# Supplementary Note: A Nanobody Interface on Peptide Deformylase

## The covered surface and the starting design

The nanobody covers a continuous patch of the target, peptide deformylase from Planctomycetota, the enzyme that removes the formyl group from the first methionine of new bacterial proteins. The patch combines a helix face, a run of strands and the loops between them. Apolar side chains sit among charged ones, many of them acidic, and one loop offers its backbone for hydrogen bonding. Every structure and every outcome here is computed; no binding is measured.

Target sequence: MDVVLYPDPILKKRTEPINEVTEDIVELSQEMIKTMHRANGVGLAGPQVGISKQIIIVNPTAEEGNETIYLNPKILKRKGKEIGEEGCLSFPGVYGNVQRSTWIQVKATLISGEEVTFEAEDFEARVLQHEIDHLLGVLFINKIQPVEQIAIKTQLKELEQKYESKNENA

Starting nanobody sequence: QVQLQESGGGLVQAGGSLRLSCKASGILVNRYTMTWYRQAPGKERELVALIKIDGRTITVDSVKGRFTISRDNVQNTVYLEMNNLKPEDTAVYYCNADNLAKEIEYWGQGTQVTVSS

Predicted complex (target, then binder):
């Protein structure tokens, strides 16, 4: 699948929950895993592949086989805070410092259909918060420190111009 | 040939403990997500606990705090430590190895756990 790029409107849309793990959802998850690896990502959300559903993939080590698929993920508890650099596959070349919780508790459904409640910390927690934000239509650029906003504005305009050029040629 | 061999099942009284083992051959347990599933009579197979390649574990809420999954890379074996067993834990327990990126999956034959009241 192709990665959806900013400013495509789907990236700002709230997603629909997945109420049943169907064969189509399992197939989607496999295609998302392949897409994430081709793009050298450590996380991917449904909207980033044009699917407005509550599905994310997380792989903090980038190692094949370490991926976990989460459906309908929801953060129940948060502790701590740390500012760290983030990028996003939907924003090529754009990076910025974002404050995240260093520990979170998450409720989600696994691809096997079971509900789980688990804890994550540090980089895994950062990736999870980033991907869960995608499901709410919240983008990491909305959370970049104010002093960095001017710097990324030029880069965002470049992405917007590329998007308009593709749509004019379609 | 890839084989996953479960052992350690049996009959135990409610409140008791068991330790299941899944010995692997033909694969390394630290190269796959290793998962314990169970299937009670008349029910669908359900996930119990898993351990990822990087050692992270996830345990389903119904057994969280009672069951612990672990891995011994030297013995090439995955364990399920089951404490405070209840009659509703009665099932055949299966070991599973998977790598989602490569679409590879292996299953063991299962081991029976029976918890008497």

Residues are numbered sequentially along each chain as shown, not by an antibody scheme.

In the starting model, CDR2 lies along the target loop around Gly65 and Asn66. The binder's Arg56 reaches target Glu124 in a salt bridge, and its Ile58 packs against target Tyr70 and Val116. CDR3 faces the target helix: the binder's Leu100 packs on Ile33, and its Glu103 forms a salt bridge with Lys34. From CDR1, the Thr33 side chain hydrogen-bonds to the backbone of target Gly65. Framework residues complete the contact, with Leu47 against target Leu110 and Glu114, and Asp61 and Lys64 along the strand at Thr117 and Glu119.

Each mutant below is built on the working design, meaning the best predicted design at that point.

## CDR2 along the Gly65–Asn66 loop

The mutation K52R changes a CDR2 residue of the starting design. Lys52 packs on target Asn66, and its side chain hydrogen-bonds to the backbone of Glu67. K52R is scored, and the predicted verdict is a large gain; arginine enters the working design. Arg52 now hydrogen-bonds to target Thr68 and forms a salt bridge with Glu124, while the contacts to Asn66 and Glu67 disappear. Binder Arg56 no longer packs on Glu124. The likely benefit is the new pairing of opposite charges, which the longer arginine side chain can reach.

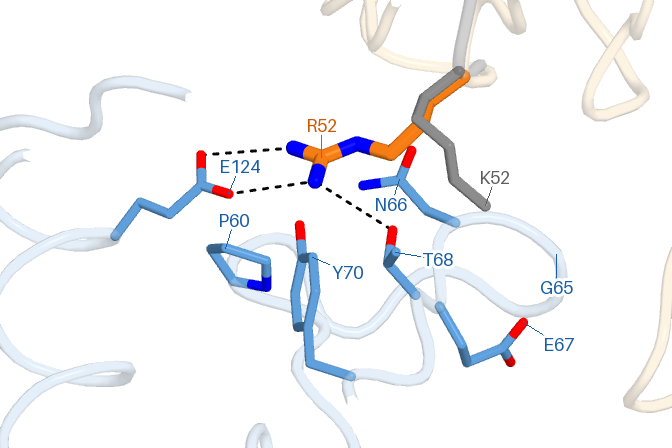
Close-up of K52R near target residues Asn66, Glu67, Thr68 and Glu124, with the old side chain in gray, the new one in orange and the target's residues in blue. These views use one predicted model apiece and draw its polar contacts as dashes; a bond that most other predictions lack is treated as absent in the text.

The next mutation, I53A, is one position along. Ile53 packs on target Gly65, and its backbone hydrogen-bonds to Asn66. In terms of predicted binding, I53A is a large step backward from the working design, which keeps isoleucine. The model does not settle on a reliable placement for this mutant, so its new contacts cannot be described. Alanine is smaller but still apolar, and the known contacts alone do not explain a loss of this size.

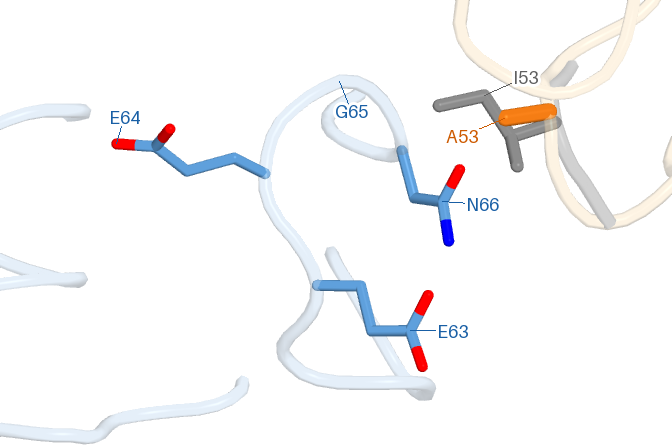
Close-up of I53A beside target residues Glu64, Gly65 and Asn66.

The mutant R52Y/D54E/T59L/K102L changes three CDR2 positions and one in CDR3. Arg52 holds target Thr68 and Glu124. Asp54 packs on Asn66 and hydrogen-bonds to it through both backbone and side chain. Thr59 makes only slight contact with target Val116, as does Lys102 with Glu64. Incorporating R52Y/D54E/T59L/K102L is predicted to reduce affinity by a large margin, and all four changes are dropped. The interface cannot be modelled with confidence. Two positive charges facing an acidic surface are lost, which may contribute, but the four effects cannot be separated.

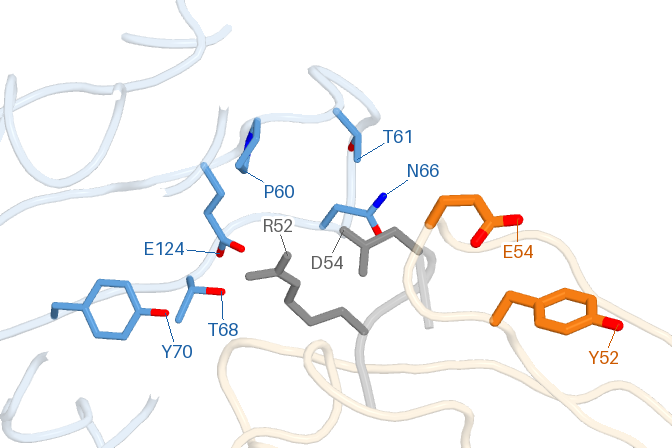
Close-up of R52Y and D54E near target residues Asn66, Thr68 and Glu124.

## CDR3 at the helix and CDR1 at the loop

L100V trims a CDR3 side chain. Leu100 packs on target Ile33, on the helix. L100V is scored, and the predicted verdict is a large loss; leucine stays. No dependable set of contacts emerges for Val100. Valine is also apolar, so polarity is not the issue. Its shorter side chain may simply reach Ile33 less well.

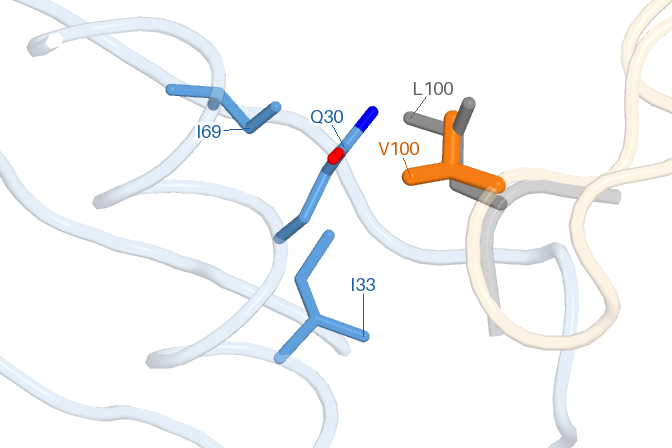
Close-up of L100V beside target residues Gln30, Ile33 and Ile69.

T33Y replaces a small CDR1 residue with a large aromatic one. The Thr33 side chain hydrogen-bonds to the backbone of target Gly65. In terms of predicted binding, T33Y falls far behind the working design, and threonine is retained. The modelled position of Tyr33 is too uncertain to read contacts from. The probable difficulty is size, since tyrosine needs much more room than threonine where the binder meets the loop.

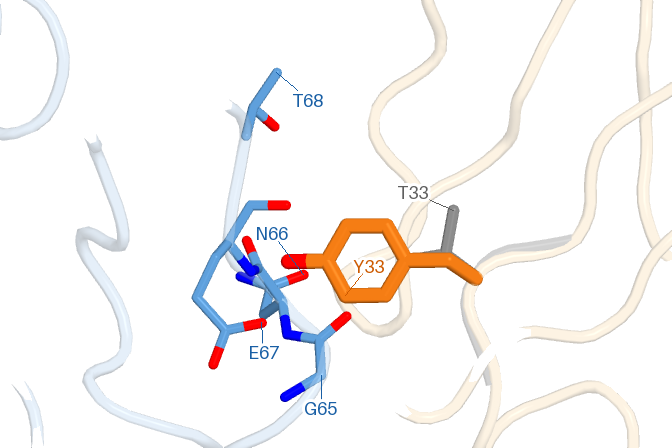
Close-up of T33Y, laid onto the earlier design's pose, near target residues Gly65, Asn66 and Glu67.

The mutant D54S/N99L/L100A/A101R changes one CDR2 residue and three consecutive CDR3 residues. Asp54 still packs on and hydrogen-bonds to target Asn66. Asn99 packs on Gly65, Leu100 on Ile33 and Ala101 on Glu64. Incorporating D54S/N99L/L100A/A101R is expected to reduce affinity greatly, so the working design is unchanged. The prediction gives no trustworthy arrangement of the new side chains. L100A shortens the residue facing Ile33, a plausible part of the loss, but nothing isolates it from the other three changes.

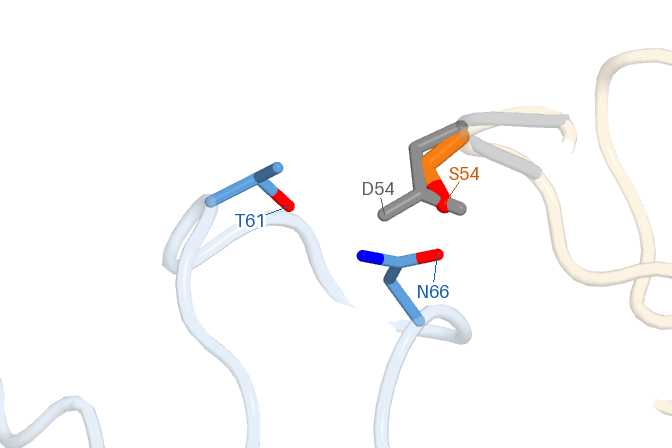
Close-up of D54S, laid onto the earlier design's pose, beside target residues Thr61 and Asn66.

## CDR2 and CDR3 around Gly65 and Ile33

I53N returns to the CDR2 residue that packs on target Gly65 and hydrogen-bonds through its backbone to Asn66. I53N is scored, and the predicted verdict is a large loss; isoleucine remains. Where Asn53 would sit is unclear from the model. A likely factor is polarity: asparagine replaces an apolar side chain at a packing position.

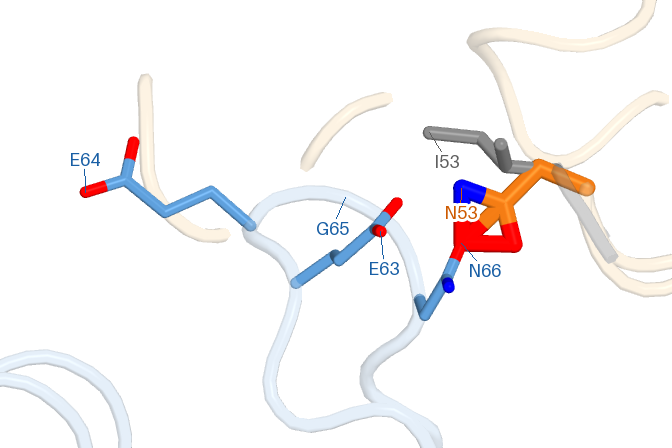
Close-up of I53N near target residues Glu64, Gly65 and Asn66.

The mutant L28S/I53L/L100R/A101L spans all three CDRs. Leu28 has no steady contact with the target. Ile53 packs on Gly65 and hydrogen-bonds through its backbone to Asn66, Leu100 packs on Ile33, and Ala101 packs on Glu64. In terms of predicted binding, L28S/I53L/L100R/A101L is a large improvement over the working design, and all four mutations are carried forward.

Ser28 still makes no steady contact. Leu53 packs on target Gly65 and Asn66 and keeps the backbone hydrogen bond. Arg100 packs on Ile33 and Ile69, and Leu101 now covers Ile33, Lys34, His37 and Glu64. The larger apolar side chain at 101 is a reasonable source of some of the gain, though the four mutations arrive together and none can claim it.

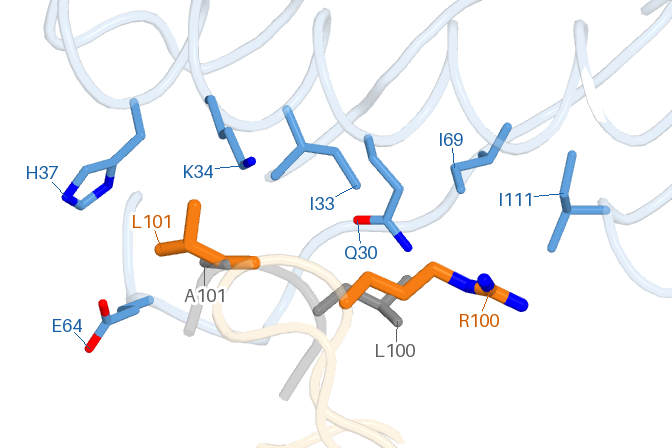
Close-up of L100R and A101L near target residues Ile33, Lys34, His37, Glu64 and Ile69.

D54L tests Asp54 alone. In the present model this residue packs on target Thr61 and Asn66, and hydrogen-bonds to Asn66 through both backbone and side chain. Incorporating D54L is predicted to reduce affinity strongly, and aspartate stays. The mutant's contacts cannot be assigned with confidence. Leucine puts a greasy side chain where a charged one faces polar neighbours, which probably suits this spot poorly.

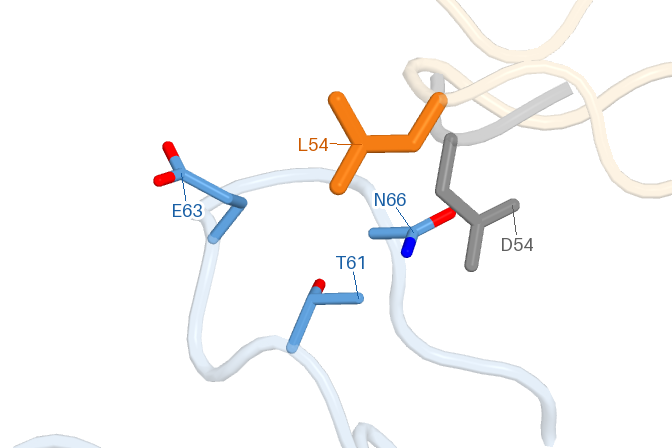
Close-up of D54L beside target residues Thr61, Glu63 and Asn66.

The mutant R52D/L53I/R100L/E103G restores the starting residues at 53 and 100 and introduces new ones at 52 and 103. Arg52 forms a salt bridge with target Glu124, and Glu103 forms one with Lys34. Leu53 packs on Gly65 and Asn66, with a backbone hydrogen bond to the latter, while Arg100 packs on Ile33 and Ile69. R52D/L53I/R100L/E103G is scored, and the predicted verdict is a large loss; none of it is kept. The model offers no firm contacts for the new residues. R52D places a negative charge towards acidic Glu124 and E103G removes the partner of Lys34, so lost charge pairing is a likely contributor, but the group does not show how much each change matters.

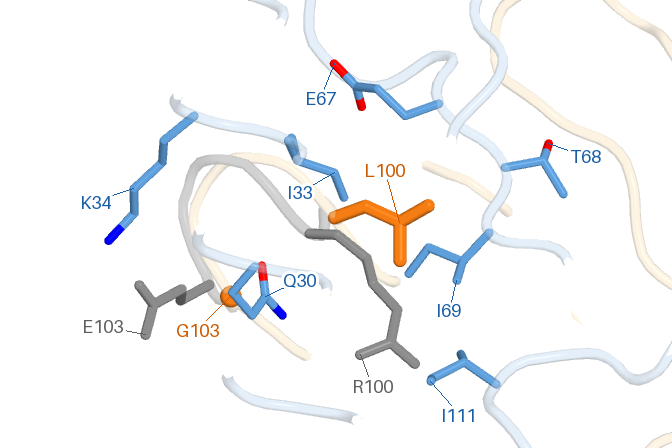
Close-up of R100L and E103G, laid onto the earlier design's pose, near target residues Ile33, Lys34 and Ile69.

## CDR3 over the helix

E103D keeps the negative charge but shortens the side chain. Glu103 forms a salt bridge with target Lys34. In terms of predicted binding, E103D is a large step backward from the working design, which retains glutamate. Asp103 has no steady contact with the target. Nearby, Arg100 stops packing on Ile33 and Leu101 on Lys34. Since the charge is unchanged, the shorter reach of aspartate is the likeliest cause.

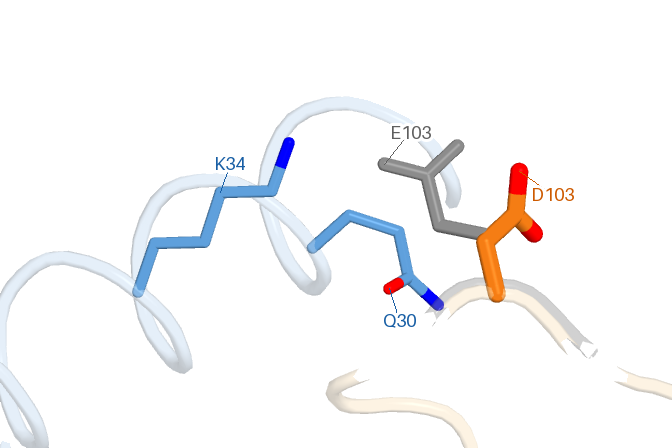
Close-up of E103D near target residues Gln30 and Lys34.

R100Y exchanges a long, charged side chain for an aromatic one. Arg100 packs on target Ile33 and Ile69. Incorporating R100Y is predicted to lower affinity by a wide margin, and arginine stays. Yet Tyr100 touches more of the target: it hydrogen-bonds to Ser29 and packs on Gln30, Ile33, Ile69 and Ile111. Binder Arg56 also gains packing on Glu124. Elsewhere, Leu47 loses Leu110, Ile58 loses Tyr70 and Leu101 loses His37. These scattered losses may be the cost of fitting the bulky ring, but the contacts do not fully explain the result.

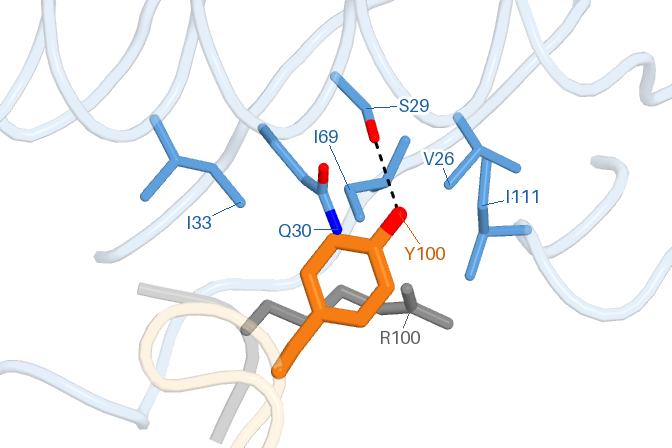
Close-up of R100Y near target residues Ser29, Gln30, Ile33, Ile69 and Ile111.

N99Y enlarges the neighbouring residue. Asn99 makes only marginal contact with target Gly65. N99Y is scored, and the predicted verdict is a large loss; asparagine stays. Tyr99 packs on Gly65, Arg56 packs on Glu124, Arg100 forms a salt bridge with Glu64, and Leu101 gains Ser29. In exchange, Arg100 loses Ile33, and Leu101 loses Lys34 and His37. The bulk of tyrosine may disturb the two residues that follow it.

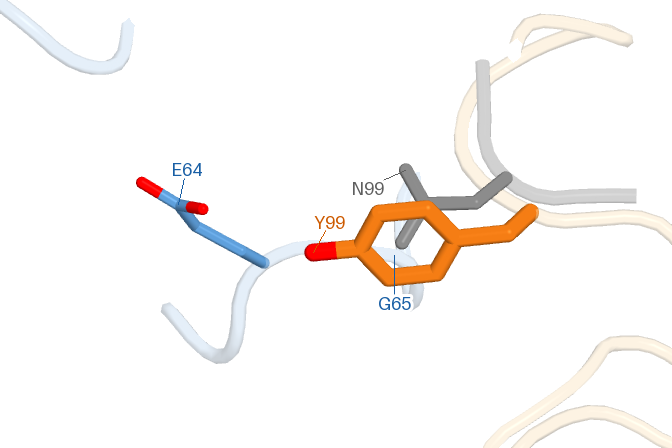
Close-up of N99Y beside target residues Glu64 and Gly65.

R100S places a short polar side chain where Arg100 packs on target Ile33 and Ile69. In terms of predicted binding, R100S is far behind the working design, and arginine is kept again. Ser100 makes no steady contact, and Asp54 no longer packs on Thr61. Serine is probably too small to cover the two isoleucines.

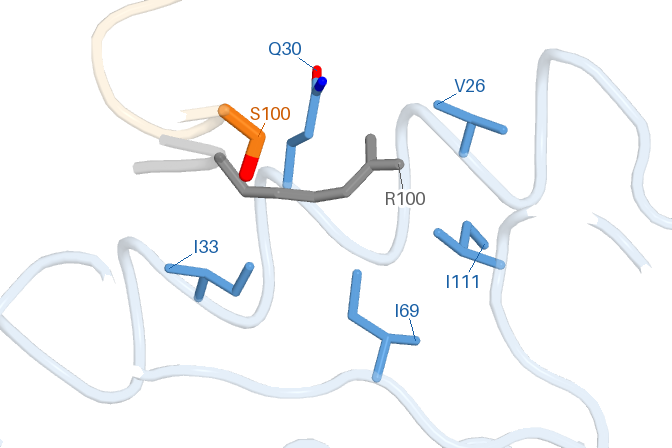
Close-up of R100S near target residues Gln30, Ile33, Ile69 and Ile111.

## CDR2 and its neighbours against the remodelled CDR3

L53A reduces the side chain that packs on target Gly65 and Asn66, at a position whose backbone also hydrogen-bonds to Asn66. Incorporating L53A is predicted to boost affinity, a plain gain rather than a large one, and alanine joins the working design. Ala53 still packs on Gly65 and keeps its backbone bond to Asn66, while adding a backbone-to-backbone hydrogen bond with Gly65. Arg52 gains packing on Asn66, Asp61 a salt bridge with Lys107, and Asn99 a hydrogen bond to Glu64; Asp54 loses its side-chain hydrogen bond to Asn66. The smaller side chain may allow a closer fit to the loop. Alanine replacing isoleucine is predicted to be harmful in the earlier CDR3 context, so the surroundings appear to matter.

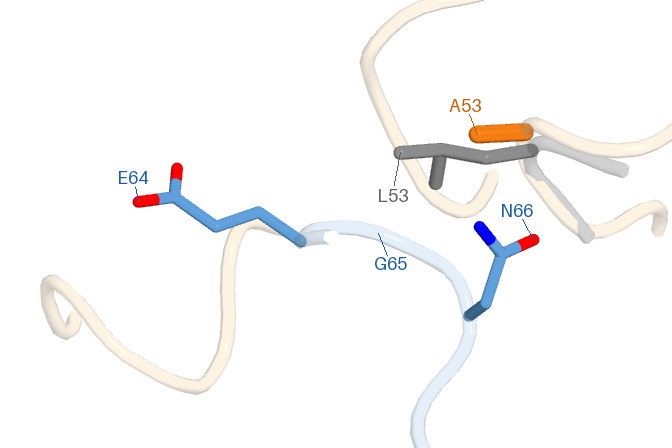
Close-up of L53A near target residues Glu64, Gly65 and Asn66.

The mutant T33K/R56K/I58K/K102R changes four positively charged or uncharged residues to lysine or arginine. The Thr33 side chain hydrogen-bonds to the backbone of target Gly65, Arg56 forms a salt bridge with Glu124, Ile58 packs on Tyr70 and Val116, and Lys102 forms a salt bridge with Glu64. T33K/R56K/I58K/K102R is scored, and the predicted verdict is a large loss; all four are set aside. The new side chains have no reliable modelled positions. I58K puts a charge where an apolar residue packs, a plausible problem, although its share of the loss is unknown.

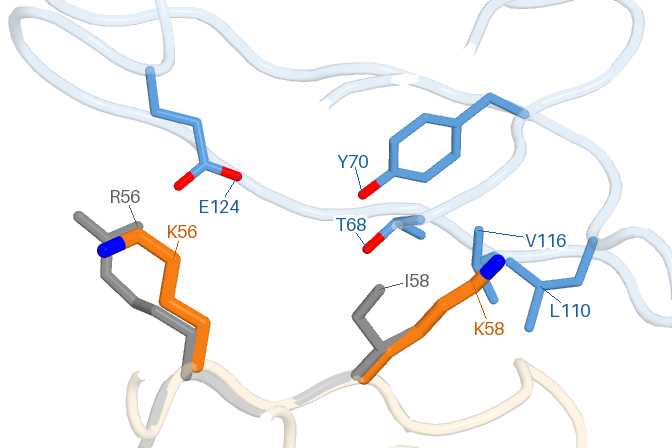
Close-up of R56K and I58K, laid onto the earlier design's pose, near target residues Tyr70, Val116 and Glu124.

R52K reverses the mutation at 52 within the present design. Arg52 packs on target Asn66 and forms a salt bridge with Glu124. In terms of predicted binding, R52K is a plain step backward from the working design, and arginine stays. Lys52 packs on Asn66 and its side chain hydrogen-bonds to the backbone of Glu67, but the salt bridge is gone. The Arg56 side chain gains a hydrogen bond to the backbone of Asn66, while Ile58 loses Tyr70. Losing the charge pair with Glu124 is the likeliest reason.

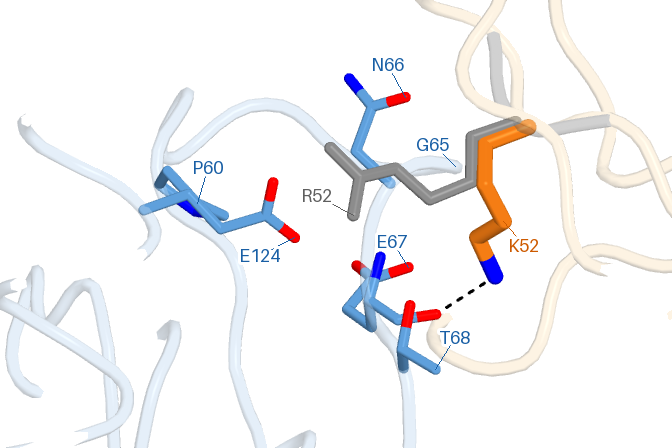
Close-up of R52K near target residues Asn66, Glu67, Thr68 and Glu124.

## The final interface and what the target wants

The best predicted design carries L28S/K52R/I53A/L100R/A101L relative to the start, and is expected to bind far better than it.

Final nanobody sequence: QVQLQESGGGLVQAGGSLRLSCKASGISVNRYTMTWYRQAPGKERELVALIRADGRTITVDSVKGRFTISRDNVQNTVYLEMNNLKPEDTAVYYCNADNRLKEIEYWGQGTQVTVSS

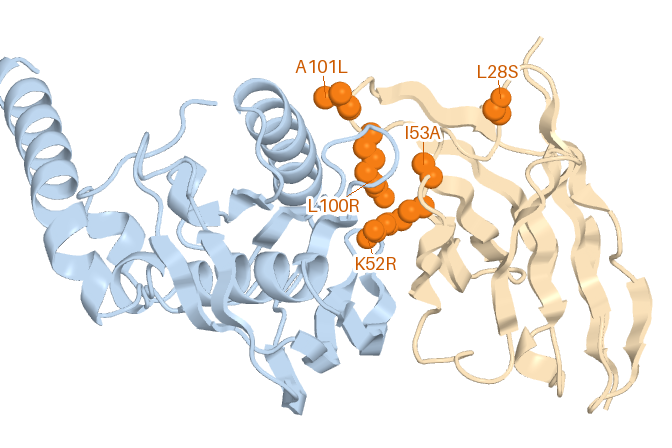
The whole final complex, with the target in pale blue, the binder in pale orange and the side chains that differ from the start as orange spheres.

The predictions favor a binder that pairs its charges with the target's and fits closely around the Gly65–Asn66 loop. At binder position 52 they favor arginine, which reaches target Glu124; lysine is weaker in both contexts tried, and tyrosine and aspartate appear only in losing groups. At 103 they favor glutamate, long enough to hold Lys34, where aspartate falls short.

Along the loop, position 53 needs a side chain suited to its surroundings. Alanine is favored with Arg100 and Leu101 in place, but not in the earlier design, and asparagine is disfavored there. Position 54 favors aspartate over leucine, and position 33 favors threonine over bulky tyrosine. Asparagine at 99 is preferred to tyrosine.

Over the helix, position 100 favors arginine, whose long side chain packs on Ile33 and Ile69. Serine makes no steady contact there, and tyrosine loses despite touching more, so a longer list of contacts is no guarantee of a better prediction. Leucine at 101 covers much of the helix face, but its benefit is known only as part of a group. The same caution applies to serine at 28, which has no steady contact.

Arg56, Ile58 and Lys102 make sensible contacts, but are changed only in groups. Leu47, Val60, Asp61 and Lys64 also contribute to the modelled interface, yet are never varied, so keeping them is a cautious choice rather than a tested rule. What the predictions advise against is shortening the side chains that reach Lys34 or Ile33, forcing bulk in at 33 or 99, and giving up the positive charge that faces Glu124.